# Fitting a nanobody to a SOSS complex subunit B-like protein

The surface our nanobody covers combines a patch of β-strands, neighbouring loops and short helical stretches, with hydrophobic side chains lying beside acidic ones. It belongs to a SOSS complex subunit B-like protein from the Pentapetalae group of flowering plants.

The target sequence, possibly a single domain: MQYLKDIVPAALNNINTKFIVLDKGRITLEGQQKMCLALVADETAAVHFQMWGDECDAFEPGDIIRLENGIFSYNRNNLLLRAGKRGKAEKVGEFTMAYVETPNMSEIRWAPDPSNSKIYVPEAVISPFSRVFPPVN

The starting binder: QLQLVESGGGLVQAGGSLRLSCTASGSAAVMGWFRQGPGKEREFVAVIFRPSGQTYYVDSVKGRFTISRDNAKNTLYLQMNSLKSEDTAVYYCAVRENLLESTDYWGKGTRVTVSS

In silico complex, binder last:
């Protein structure tokens, strides 16, 4: 089980994590399938989670979700966490999870490592509110 | 476009206090203060998130500065106590309306000068 602060974008990854839904955007249609972005968090970080199909109706703010075999990758220049075809997102509780709203992993700009182009490293943040290092006490 | 108006800067002796204000033209999910001292890069000072009420401070101001907000007035405050000369900077208000979007809005800044 990974913490959100430790996720790294990759074309193929297998992210197993747990988070609480903090906010949910508008449901839109891609083809005939529902799509919705959500702000989700654990005690270490926040990230943008892409809900797809039935997930858009199943999950609400306050829900605690277990993600198995998730993917953290770019989709049309947006860095998103998602279940994908092979993963599963499942509600496992409500409300009583510690969380932070910063850093937001989707707001970090990542670049290939100059010494190994298969590895991403953080290059900058898109927003000062997304910095990895607000003081933690 | 969200508009920000800062006020409350000025000249103060070391050990003194100031209260900065920033009024936003609309609601924001997160509001914060940043500062830029002479010859330095802009640095994070304090932030408050509306959904959680969580606050974060840079270590150098912890215990001396307090961030707060008045949601009815869309106004952000920074109470600065026990001011030191190293607190001399232009203080900027910044906000983000929605944590699902990536646009930040910045104020023009208010100058704080702490004399010995």

Numbering runs sequentially along each chain and follows no antibody scheme. All structures here are computed, and effects on binding are judged from those predictions rather than measured. Each step makes one substitution in the best design so far.

## 1. Q54→F

Is predicted binding lower or higher after Q54→F? Lower. The binder's glutamine makes a hydrogen bond to the backbone of target Y99, in a loop. With phenylalanine, the binder cannot be placed reliably. The ring has no polar group to offer that backbone, which may explain the loss. We keep Q54.

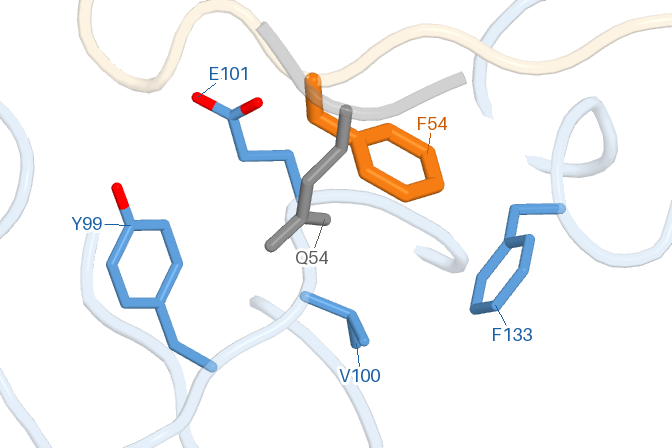
Q54→F is shown near target Y99, V100, E101 and F133, with the old side chain gray, the new one orange and target residues blue. Here and below, any dashes link polar atoms that lie close in one sampled model; only those that persist from model to model count as bonds in the text.

## 2. L100→G

Is L100→G expected to increase affinity? No, a decrease is expected. The binder's leucine rests against the target's strands at L37, A38, L39 and H48, whereas the glycine variant finds no convincing position. Removing the side chain probably gives up hydrophobic packing and loosens the binder's loop, so L100 stays.

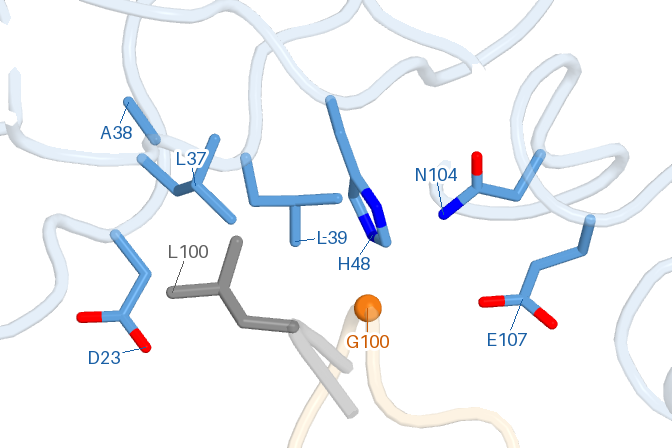
L100→G is laid onto the earlier pose beside target L37, A38, L39 and H48.

## 3. S102→L

Does S102→L reduce predicted binding? No, it holds about level. The binder's serine only grazes target E107, while leucine settles against both E107 and I126. Meanwhile, binder L100 loses its contact with target H48. The gain and loss may cancel, and we continue with serine.

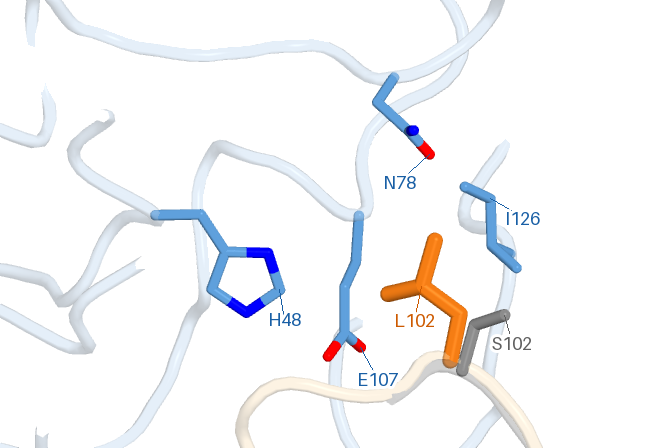
S102→L appears with target H48, N78, E107 and I126.

## 4. F49→P

Is binding impaired by F49→P? Yes, according to the prediction. The binder's ring lies against target loop residues E101 and T102, and with proline no dependable complex emerges. Proline covers less surface and restricts the backbone, either of which could be responsible. F49 remains.

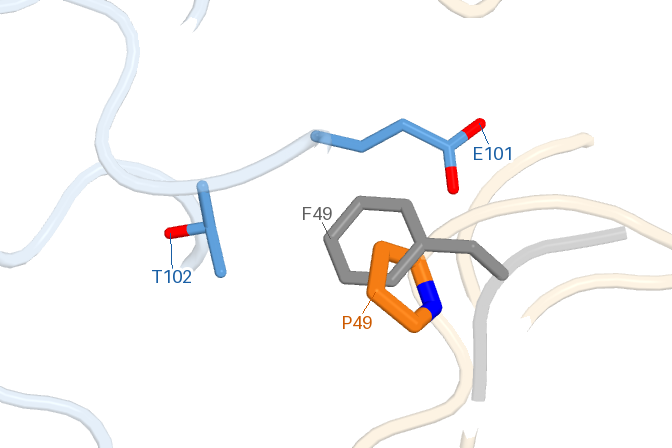
F49→P is superimposed on the earlier pose near target E101 and T102.

## 5. F49→R

What happens to binding in the F49→R variant? It is predicted to go down. Arginine could in principle pair with target E101, yet the phenylalanine's packing against E101 and T102 gives way to an uncertain placement. Together with the proline result, this suggests that the loop suits a flat, hydrophobic face. We retain phenylalanine.

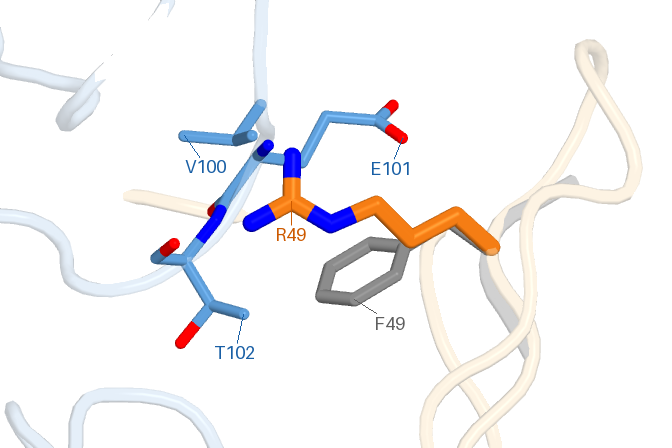
F49→R is overlaid on the earlier pose with target V100, E101 and T102.

## 6. L99→I

Is modelled binding weaker or stronger after L99→I? Weaker. Binder L99 nestles against target L39 and E101 and makes a backbone hydrogen bond with target H48. The variant has no trustworthy pose to inspect. Isoleucine is the same size but branches nearer the backbone, so shape may be the issue. Leucine stays.

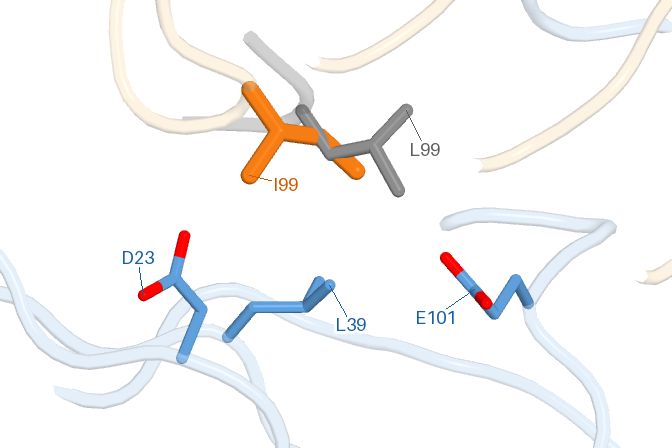
L99→I is drawn with target D23, L39 and E101.

## 7. R96→T

Should we expect R96→T to raise affinity? No, it is expected to fall. Binder R96 forms a salt bridge with target E107, donates a hydrogen bond to target S127 and leans on target F129. With threonine, the complex is poorly defined. A short, neutral side chain probably cannot span these partners, and we keep arginine.

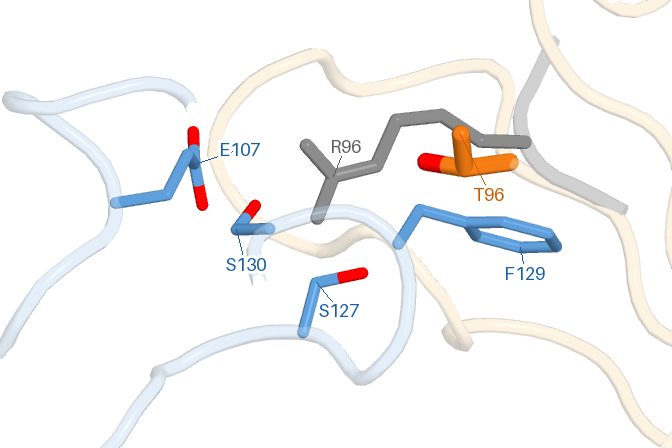
R96→T is placed on the earlier pose beside target E107, S127 and F129.

## 8. R96→Y

Does R96→Y reduce binding? Yes, a reduction is predicted. Tyrosine offers more reach than threonine and can both pack and form hydrogen bonds, but again no reliable arrangement appears. It lacks the positive charge that pairs with target E107, suggesting that bulk alone is insufficient. R96 is retained.

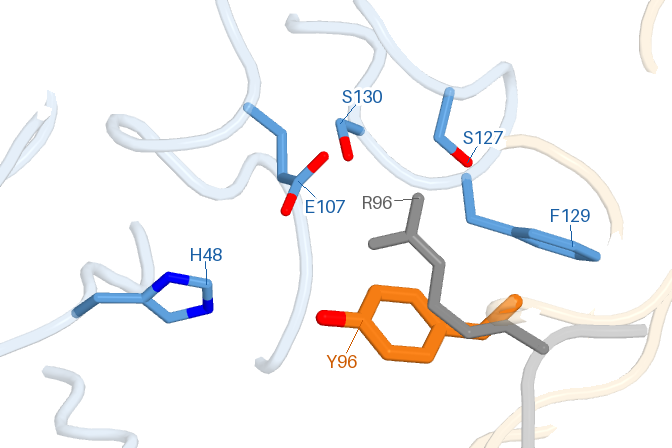
R96→Y is set onto the earlier pose among target H48, E107, S127 and F129.

## 9. R96→D

Is predicted binding impaired by R96→D? Yes, it is. Aspartate would put a negative charge where arginine pairs with target E107, and the binder's position becomes uncertain. Repulsion may contribute, but all three replacements lack arginine's long, positive side chain, which is the simpler explanation. Arginine carries forward.

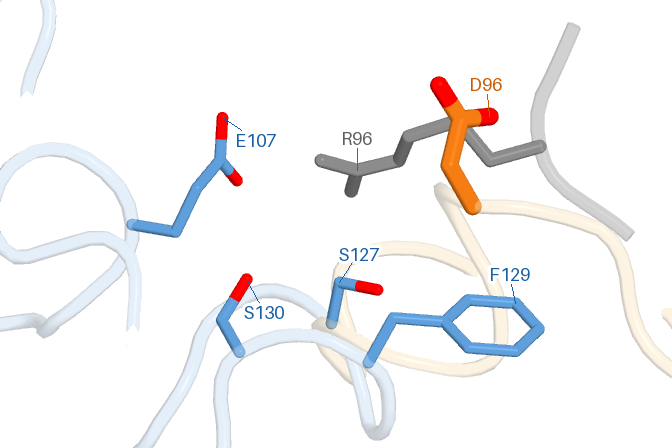
R96→D is mapped onto the earlier pose near target E107, S127 and F129.

## 10. P51→L

What becomes of binding with P51→L? It is predicted to rise sharply. The binder's proline sits against target E101, while leucine reaches target L22 on a strand. Binder S52 also gains a backbone hydrogen bond with target E101.

Leucine against leucine is a natural hydrophobic match, and removing proline's ring may free the backbone to make the new bond. We cannot separate these contributions. This variant becomes the best design so far.

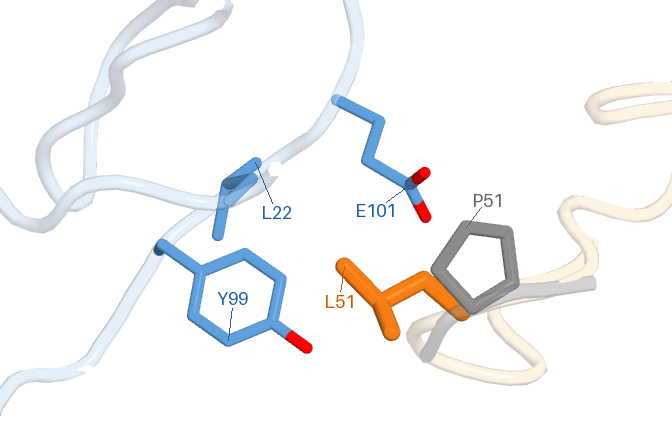
P51→L is shown with target L22, Y99 and E101.

## 11. V30→T

With L51 in place, is computed binding lower or higher after V30→T? Lower. Both side chains contact target F129, but threonine swaps a methyl group for a hydroxyl, probably a poorer partner for an aromatic ring. Binder L99 also loses its packing against target E101. We keep valine.

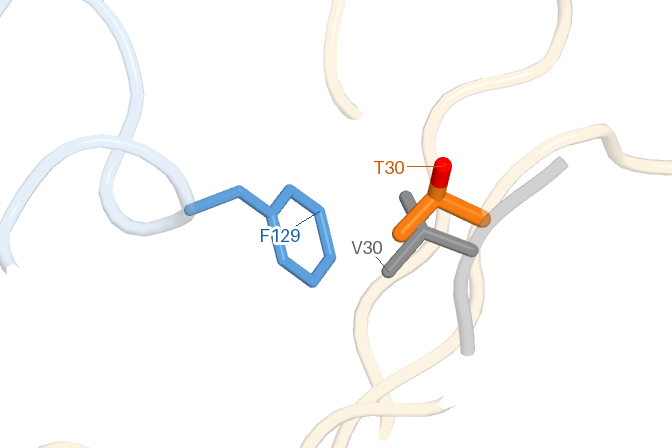
V30→T appears beside target F129.

## 12. D104→A

Is D104→A expected to increase affinity? Yes, an increase is expected. The binder's aspartate hydrogen-bonds to target S127 and lies against target F129. Alanine merely brushes target F133 and P134, but the binder as a whole shifts. Its V30 moves from target F129 to V132 and F133, and its F34 leaves target P128 and F129 for F133.

Since alanine contributes so little contact, the benefit plausibly comes from letting these hydrophobic neighbours gather around target F133. The best design so far now carries L51 and A104.

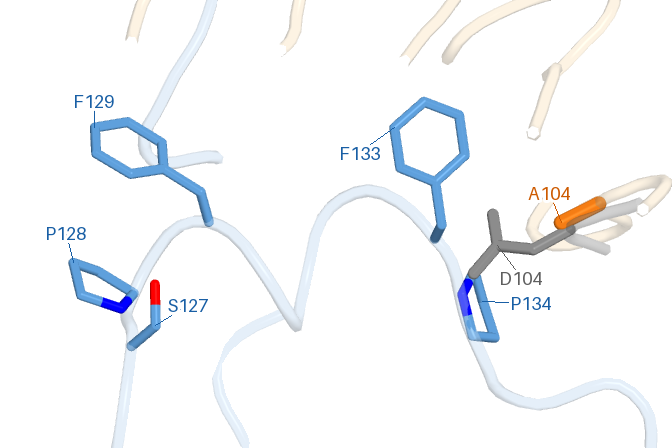
D104→A is drawn with target S127, P128, F129, F133 and P134.

## 13. M31→L

Does M31→L reduce modelled binding? Yes, greatly. The binder's methionine has only glancing contact with target F133, and leucine has similarly little with target F129. Elsewhere, binder L100 trades target K24 for H48. These contacts do not explain so large a drop, though methionine may support the nanobody's own packing. M31 stays.

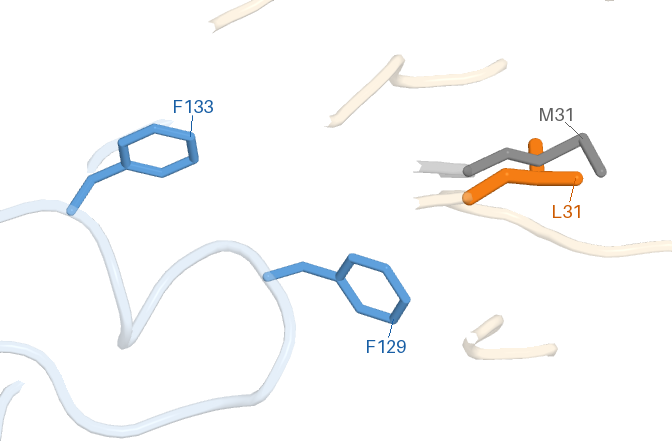
M31→L is shown near target F129 and F133.

## 14. L99→I

Is binding impaired by L99→I now that L51 and A104 are present? Yes, the predicted loss is large. Isoleucine keeps leucine's contact with target L39 but loses both the packing against target E101 and the backbone hydrogen bond with target H48. Binder L100 picks up contact with that histidine, while binder F49 and L51 part from target V132 and Y99, respectively.

As in step 6, branching near the backbone may disturb how the binder's loop sits. We keep L99.

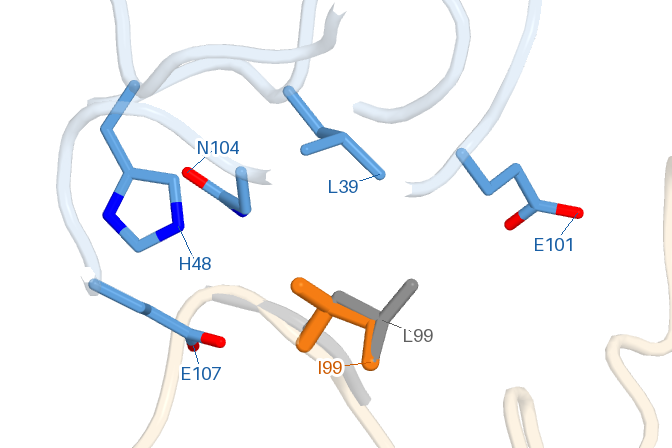
L99→I appears among target L39, H48, E101, N104 and E107.

## 15. V30→Y

What happens to binding in the V30→Y variant? It is predicted to fall steeply. The binder's valine fits against target V132 and F133, while tyrosine leaves the binder without a credible placement. The large ring probably crowds this spot. Taken with threonine in step 11, it suggests a preference for something compact and nonpolar, so valine remains.

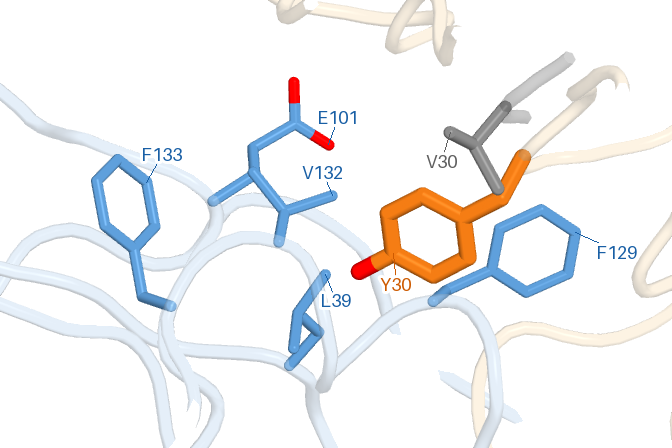
V30→Y is drawn with target L39, E101, F129, V132 and F133.

## What this target wants from a binder

The highest-ranked variant comes from step 12. It combines P51→L and D104→A and ranks far above the start, although its interface is predicted with only moderate confidence.

Its sequence: QLQLVESGGGLVQAGGSLRLSCTASGSAAVMGWFRQGPGKEREFVAVIFRLSGQTYYVDSVKGRFTISRDNAKNTLYLQMNSLKSEDTAVYYCAVRENLLESTAYWGKGTRVTVSS

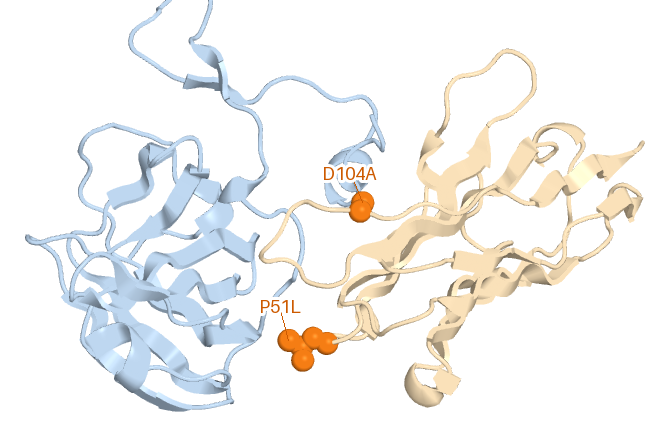
The whole final complex shows the target in pale blue and the binder in pale orange, with side chains that differ from the start as orange spheres.

Over the target's strands, the predictions favor leucines. Binder L51 meets target L22 and nearby Y99, binder L99 meets target L39 and H48, and binder L100 covers target K24 and L37 through L39. Along the target loop carrying E101 and T102, they favor an aromatic face at binder position 49, accompanied by hydrogen bonds from binder S52. For target E107, they favor the long, positive side chain of binder R96.

Target F133 is surrounded by binder V30, F34, V47, A94, R96 and W106, while target F129 lies against binder F44 and Y56. In this arrangement, the predictions favor a binder with compact, nonpolar valine at 30, methionine at 31 and alanine rather than aspartate at 104.

They argue against removing the binder's side chain at 100, moving the branch at 99, giving up the ring at 49 or the charge at 96, and adding polarity or bulk at 30. Leucine at 31 is also disfavored, as is phenylalanine at 54, at least in the starting design.